Mutating a minibinder against a PEP-CTERM sorting domain-containing protein

The target was a PEP-CTERM sorting domain-containing protein from Coelosphaeriaceae, or possibly one domain of it. Its site was built mostly from strands rich in aromatic and leucine side chains, bordered by loops, helices and a few charges.

Target sequence: MTNLLANFIKYSTIGGATLMCLTLLSQPAQAILVTVNSTQYDVTAFNGNYNDNASKFATPANGGLMPWYGNQTLTEQFALAVYNLTPTNGGLADNNTLGVGPLFARASETFSSDRSSFLLVLTSSISINSVNSGYPVGQVVYYAPYSDSNASYAIATAVPWETDAVSVIGSTFLFAGGVWTKRKLAKPLNKD

Starting binder, 64 residues: DFEEATPEEAREALEELRSGEVLDAERDDDSVTITVRTPDGEIYDHQLERTDDDGSVIKKPRRR

Here is the predicted structure of the unmutated complex.
Amino acid sequence: MTNLLANFIKYSTIGGATLMCLTLLSQPAQAILVTVNSTQYDVTAFNGNYNDNASKFATPANGGLMPWYGNQTLTEQFALAVYNLTPTNGGLADNNTLGVGPLFARASETFSSDRSSFLLVLTSSISINSVNSGYPVGQVVYYAPYSDSNASYAIATAVPWETDAVSVIGSTFLFAGGVWTKRKLAKPLNKD
Amino acid sequence: DFEEATPEEAREALEELRSGEVLDAERDDDSVTITVRTPDGEIYDHQLERTDDDGSVIKKPRRR
């Protein structure tokens, strides 16, 4: 497998043995590096709903995994930064039936009256299919899924990033899976 | 009936939903309708229609 077998975590955990194939995966962790406001982030996406993942829907300072949370401009900056990677959205899981990339959640709001109570997740994304989304490809779009609706949601971790070589090795590590990374590619990381 | 929103109108609608004072909220089978008061004192009705694809289409808010 020349494609880094980005599921090296499953290789590592499963196997060393495998090598193989893993690998499948858990699939490769689809993480990509983007730079927003001079800070680098590893961005990934997960499929799930708000109700099962509520702790992720917050900034890191509040214990979550969404650095843009609470900031609509920053949310759009992240969505565009991810969209501008090649292939579109850096290969992160998208929302095919909506015709957009992963959803970047900036808020979760409960709306109540005497008759109703429901929670909407307020999100931005980018159109990747104009037929399905109804908007030109590349257009910032807005959706507010219900808290029990499954979708691909983006999350991110800030990284202290100094060189391109470290970036490449890090991406390989995230994609490759354990057994494959026991080979030579892991050695360079030891040369601090 | 609510009109479709442009992307800019949808962006503004989301901000109003986040920051406005909720006066009423109603959920039907196919949509939610939320009434908010802005900091300027204006009252807007918002509608979001549920799609079969688990999305919510944001409509142009109506001022009362």
């Amino acid at each position: 497998m020349t494609n880094l077998l980005a599921n090296f975590i499953k290789y590592s955990t499963i196997g060393g043995a495998t090598l193989m194939c893993l690998t499948l995966l858990s699939q490769p962790a689809q993480a990509i590096l983007v730079t927003v406001n001079s800070t680098q982030y590893d961005v990934t996406a997960f499929n799930g709903n708000y109700n099962d993942n509520a702790s992720k829907f917050a900034t890191p300072a509040n214990g979550g995994l969404m650095p843009w949370y609470g900031n609509q401009t920053l949310t759009e900056q992240f969505a565009l930064a991810v969209y501008n990677l090649t292939p579109t959205n850096g290969g992160l899981a998208d929302n095919n039936t909506l015709g957009v990339g992963p959803l970047f959640a900036r808020a979760s709001e409960t709306f109540s009256s005497d008759r109703s109570s429901f929670l909407l997740v307020l999100t931005s994304s980018i159109s990747i299919n104009s037929v399905n989304s109804g908007y030109p490809v590349g257009q910032v779009v807005y959706y507010a899924p219900y808290s029990d609706s499954n979708a691909s949601y983006a999350i991110a971790t800030a990284v202290p990033w100094e060189t391109d070589a470290v970036s490449v090795i890090g991406s390989t590590f995230l994609f490759a899976g354990g057994v494959w990374t026991k080979r030579k590619l892991a050695k360079p990381l030891n040369k601090d | 009936d609510f009109e479709e929103a442009t992307p800019e109108e949808a962006r503004e609608a989301l901000e109003e939903l986040r920051s406005g004072e909720v006066l009423d909220a109603e959920r039907d089978d196919d949509s939610v309708t939320i009434t908010v008061r802005t900091p300027d004192g204006e009252i807007y009705d918002h509608q979001l229609e549920r799609t079969d694809d688990d999305g919510s289409v944001i409509k142009k808010p109506r001022r009362r």

Every structure and binding outcome here came from computation rather than experiment.

The binder's first helix lay across target Tyr142, Leu122 and Phe111, its first two strands met Phe111, Phe118 and Tyr146, and its fourth strand ran beside Tyr142 to Ala144. Below, residues numbered up to 64 are the binder's, and all higher numbers are the target's.

1. Relative to the starting design, the first incumbent, methionine in place of Leu17, asparagine in place of Ala25, isoleucine in place of Arg27 and histidine in place of Val32 made the predicted interaction far weaker. Together the old residues had covered target Phe111, Phe118 and Tyr146. The mutant could not be placed reliably, and no single mutation could be blamed.

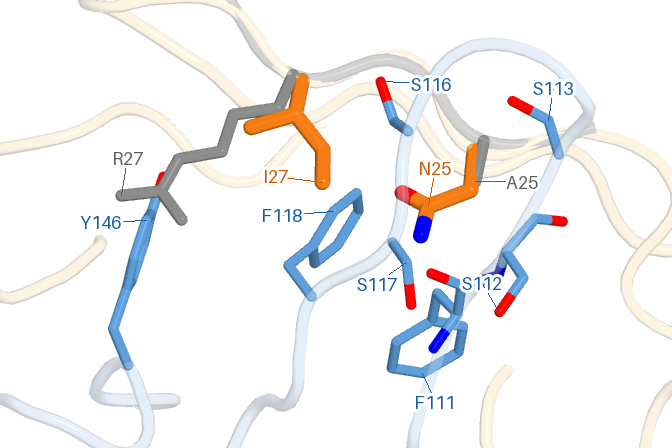
Asn25 and Ile27 laid onto the earlier pose near target Phe111, Phe118 and Tyr146, with old side chains gray, new ones orange and target residues blue. Here and below, any dashes link polar atoms that lie close in one sampled model; some don't hold up in repeat predictions, and the text doesn't count them.

2. When arginine replaced Asp24, aspartate Arg27, methionine Val32 and threonine Ile34, the modelled complex was much weaker, and its geometry uncertain. Asp24 had formed a salt bridge with target Arg115, which arginine might repel. The other three had all rested against target Phe118, so disturbed packing was also plausible.

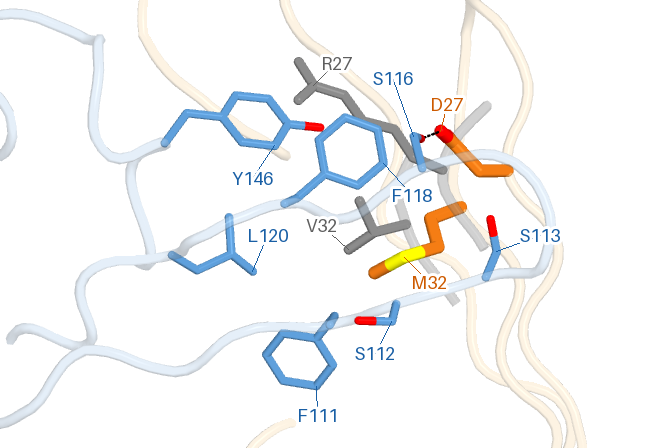
Aspartate in place of Arg27 and methionine in place of Val32, near target Phe118 and Tyr146.

3. Tyrosine in place of Asp24, histidine in place of Asp53 and threonine in place of Ile58 were predicted to make a far looser binder. No dependable pose emerged. Tyrosine could not keep the salt bridge to target Arg115, and threonine offered less hydrophobic surface where Ile58 had met Tyr142 and Tyr143.

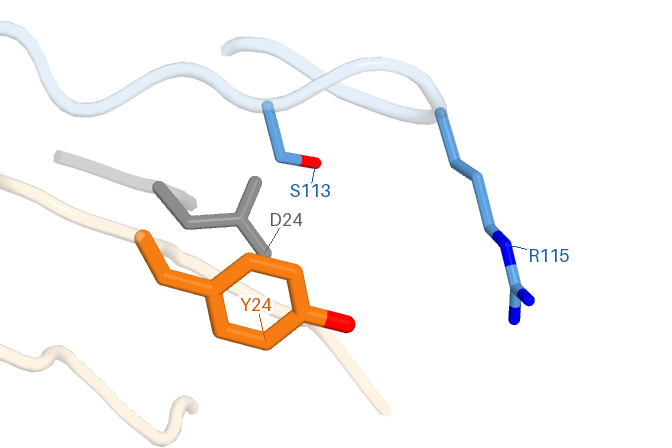
Tyrosine in place of Asp24, near target Ser113 and Arg115.

4. Proline in place of Leu17 was likely a large setback. Leucine had reached from the first helix to target Phe111. Proline lacks the amide hydrogen a helix needs and may have distorted it, though there was no trustworthy pose to check.

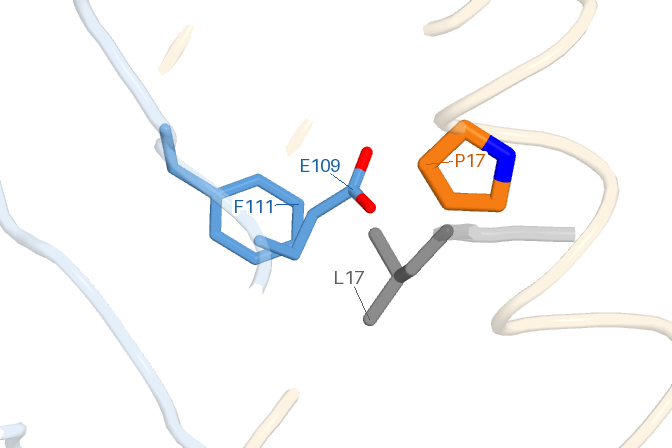
Proline in place of Leu17, near target Glu109 and Phe111.

5. Relative to the incumbent, aspartate in place of Glu15, phenylalanine in place of Val32, tyrosine in place of Leu48 and lysine in place of Gly55 made the computed interaction much weaker. Val32 had fitted against target Phe118 and Tyr146, and Leu48 against Leu120. The new rings may have crowded this patch, but their placement was unresolved.

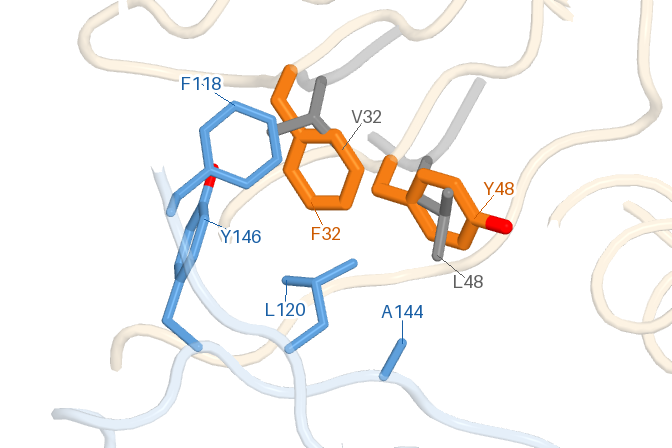
Phenylalanine in place of Val32 and tyrosine in place of Leu48, near target Phe118, Leu120 and Tyr146.

6. When tyrosine was introduced in place of Val22, the predicted complex was far weaker, with no convincing arrangement. Valine had leaned on target Phe111, where a large ring perhaps had too little room.

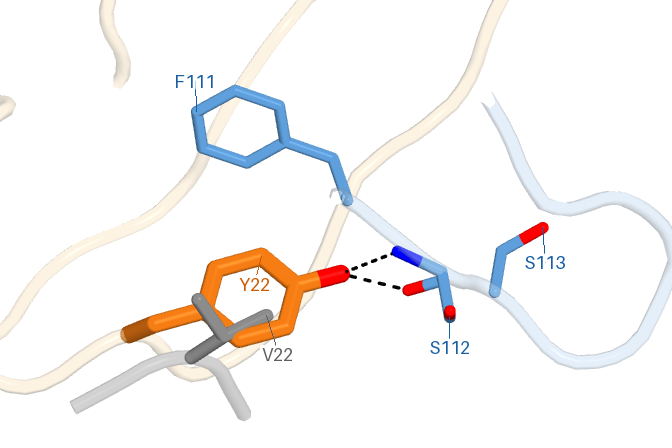
Tyrosine in place of Val22, near target Phe111, Ser112 and Ser113.

7. Glutamate in place of Arg18 was predicted to make a tighter binder. Arginine had sat close to the like charge of target Arg106, whereas glutamate formed a salt bridge with it and touched Leu122. This apparently outweighed the nearness of target Glu109 and the loss of Glu15's own bridge to Arg106. The mutant became the incumbent.

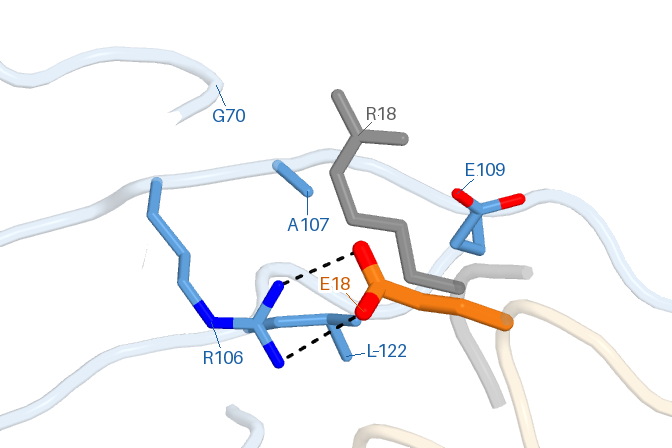
Glutamate in place of Arg18, near target Arg106, Glu109 and Leu122.

8. Serine in place of Asp52, isoleucine in place of Gly55, leucine in place of Ser56 and lysine in place of Val57 were together likely an improvement. Where glycine had only grazed target Pro145, Ile55 nestled against Leu98, Tyr143 and Pro145. Leu56 reached Leu120 and kept the backbone hydrogen bond with Ala144, while Lys57 lay along Tyr135 and Tyr143. The added packing probably helped, and all four were carried forward.

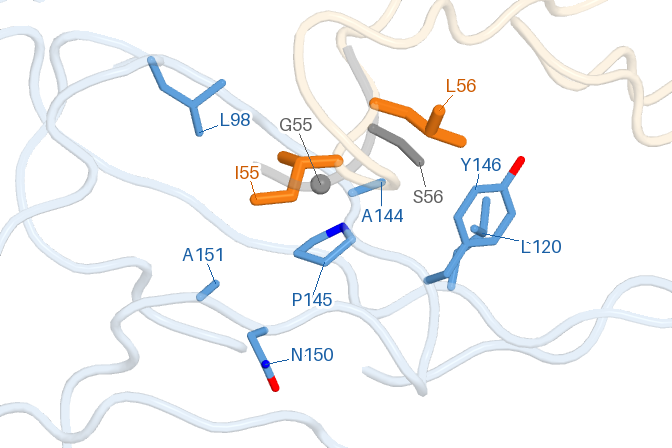
Leucine in place of Ser56 and isoleucine in place of Gly55, near target Leu98, Leu120 and Pro145.

9. Relative to the incumbent, aspartate in place of Glu15 made the predicted interaction neither stronger nor weaker. Glu15 now only brushed target Gln72 and Arg106, and aspartate restored a salt bridge to the latter. Perhaps that added little with Glu18 already paired there. The incumbent stayed.

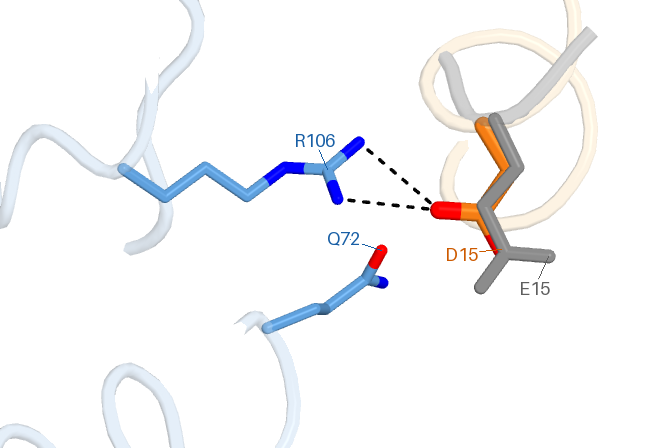
Aspartate in place of Glu15, near target Gln72 and Arg106.

10. When leucine replaced Pro7, aspartate Glu26 and isoleucine Leu56, the modelled complex was weaker. Leu7 added contact with target Val141, but the shorter Asp26 lost the bridge to Arg115. Ile56, branched closer to the backbone, lost both Leu120 and the hydrogen bond with Ala144. Losses at either position could have been responsible.

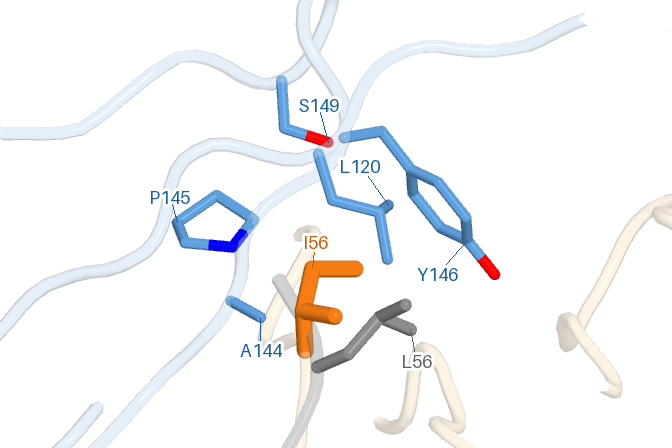
Isoleucine in place of Leu56, near target Leu120, Ala144 and Tyr146.

11. Lysine in place of Glu18, isoleucine in place of Leu56 and tyrosines in place of Arg27 and Lys57 were expected to make a much looser binder. Lysine put a positive charge where glutamate had paired with target Arg106, and Ile56 had lost contacts in the previous mutant. Without a reliable pose, these remained suspicions.

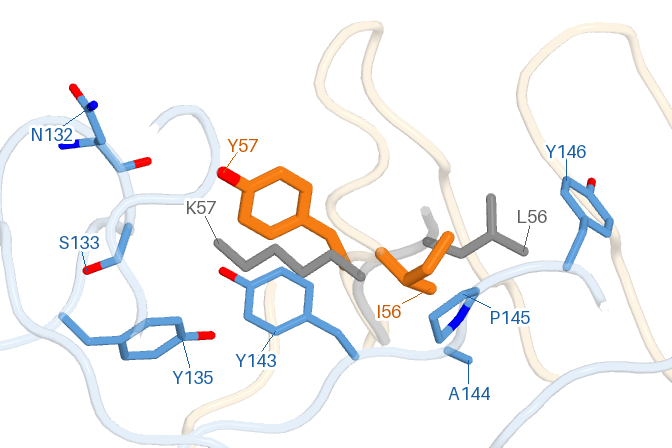
Ile56 and Tyr57 laid onto the earlier pose, near target Tyr135, Tyr143 and Ala144.

12. Histidine in place of Pro7, with isoleucines in place of Leu14 and Leu17, was likely a setback. His7 traded target Tyr135 for Val140 and Tyr142, and binder Ile58 came away from Tyr142 and Tyr143. Both new isoleucines kept their partners, though their branching may have suited the helix less well.

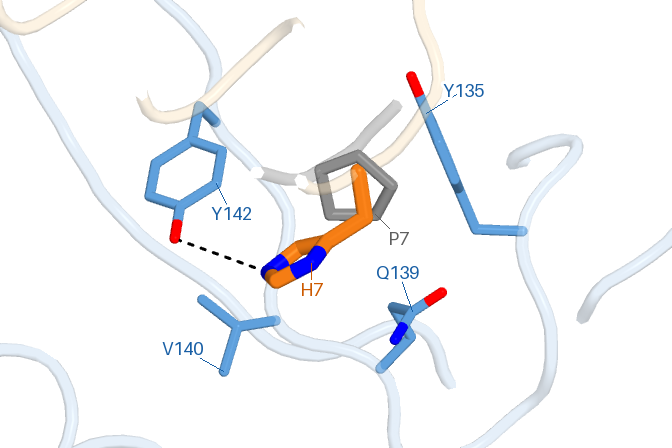
Histidine in place of Pro7, near target Tyr135, Gln139 and Tyr142.

13. Relative to the incumbent, valine in place of Thr51, asparagine in place of Asp53 and proline in place of Ile58 made the computed interaction stronger. Val51 held target Leu98 and added Tyr143, Asn53 gained a backbone hydrogen bond to Ser149, and binder Ser52 settled against Leu98. These gains seemingly outweighed reduced packing by Pro58 and Leu14. All three mutations were kept.

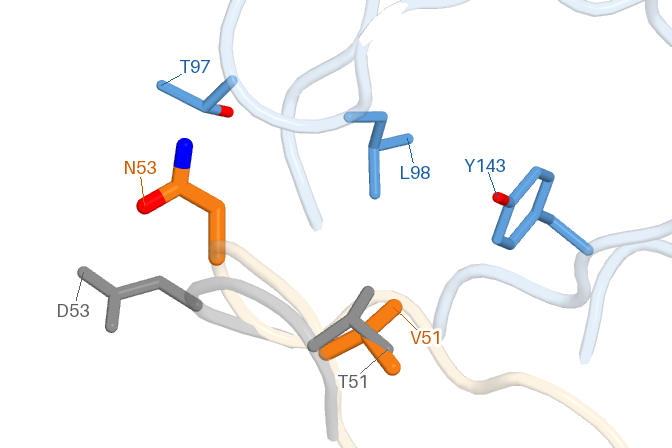
Valine in place of Thr51 and asparagine in place of Asp53, near target Thr97, Leu98 and Tyr143.

14. When methionine replaced Leu14, valine Ala25, arginine Ile34 and isoleucine Leu48, the predicted complex was far weaker. Arg34 gained a salt bridge with target Glu109 but left Phe118, and Val25 lost the backbone hydrogen bond to Ser113. Binder Val22 also parted from Phe111, and Asp24 from Arg115, suggesting that extra bulk had shifted the first strand.

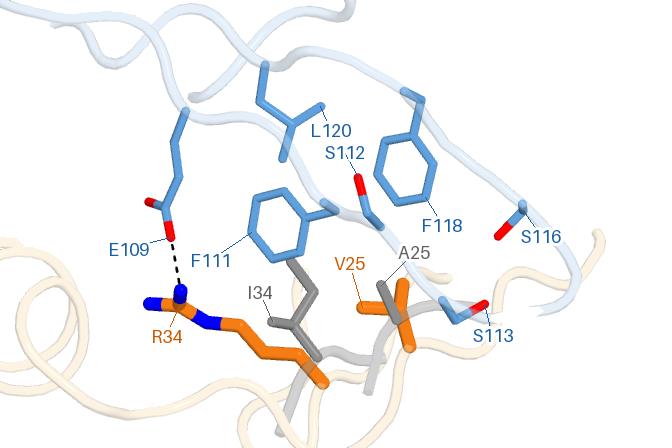
Valine in place of Ala25 and arginine in place of Ile34, near target Glu109, Phe111 and Phe118.

15. Serine in place of Ala10, leucine in place of Glu15, methionine in place of Glu18 and isoleucine in place of Asp54 were predicted to make a far looser binder. Met18 still touched target Leu122, but both acids near Arg106 were gone. Ile54 no longer packed against Tyr146, and binder Val51 lost Leu98 and Tyr143, so the cost may have been shared.

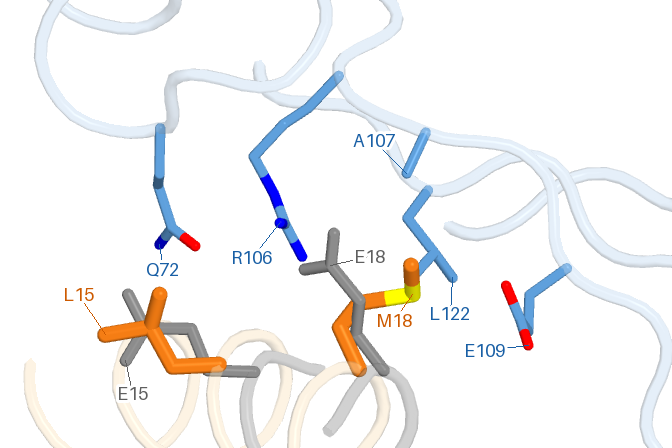
Methionine in place of Glu18 and leucine in place of Glu15, near target Gln72, Arg106 and Leu122.

16. Aspartate in place of Ala5, with asparagines in place of Arg11 and Ala25, was likely a major setback. Asn25 made new hydrogen bonds to target Phe111, Ser113 and Ser116 but lacked alanine's packing against Phe111. Binder Arg27 lost its backbone bond to Ser116, and Val32 left Tyr146. The new polar contacts may have been poor compensation.

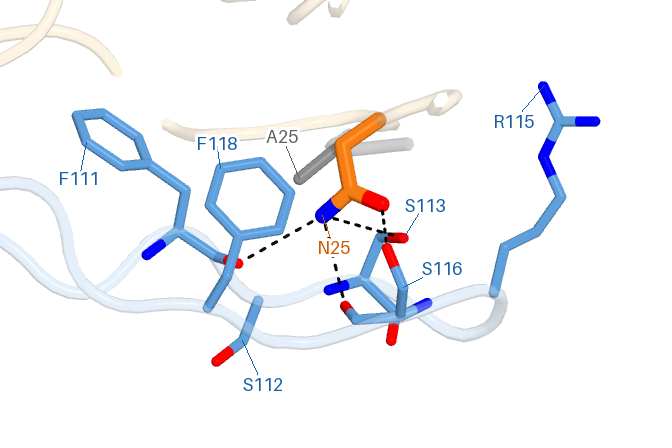
Asparagine in place of Ala25, near target Phe111, Ser113 and Ser116.

17. Relative to the incumbent, arginine in place of Glu18, glycine in place of Asp54 and valines in place of Ile55 and Lys57 left the predicted interaction about the same. Gly54 kept the backbone hydrogen bonds, and the valines kept their predecessors' partners. Arg18 again faced target Arg106, but binder Glu15 resumed its salt bridge there, perhaps offsetting the repulsion. The incumbent stayed.

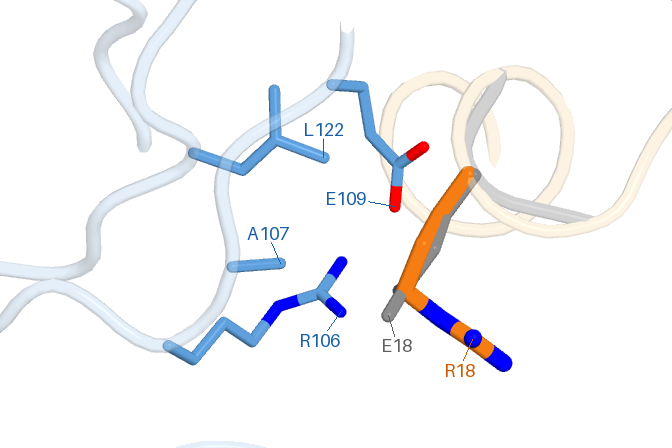
Arginine in place of Glu18, near target Arg106, Glu109 and Leu122.

The best design was mutant 13, predicted to bind far better than the start and with a confidently modelled interface. It carried Glu18, Val51, Ser52, Asn53, Ile55, Leu56, Lys57 and Pro58.

Final binder: DFEEATPEEAREALEELESGEVLDAERDDDSVTITVRTPDGEIYDHQLERVSNDILKPKKPRRR

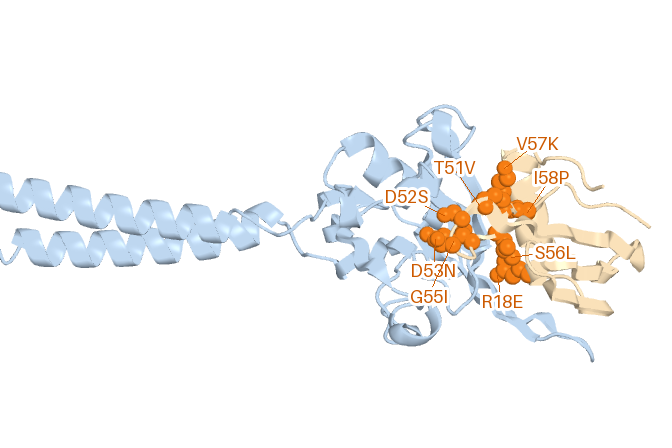
The final complex, target pale blue and binder pale orange, with side chains that differ from the start as orange spheres.

The predictions favored compact hydrophobic cover for target Phe111 and Phe118, supplied by binder Leu17, Val22, Ala25, Val32 and Ile34, with Arg27 along Tyr146 and acids at 24 and 26 facing Arg115. They also favored aliphatic side chains at binder 51 and 55 against target Leu98 and Tyr143, leucine at 56 reaching Leu120, and backbone pairing from 54 and 56 to Tyr146 and Ala144. Target Arg106 appeared to want an acidic partner: Glu18 helped on its own, although Glu15 could apparently stand in within a different set of mutations.

The clearest things to avoid were proline at binder 17 and tyrosine at 22. On the less direct evidence of combined mutations, the predictions also disfavored enlarging Ala25 or Val32, making position 34 polar, putting isoleucine at 56, and removing the acids facing target Arg106 or Arg115.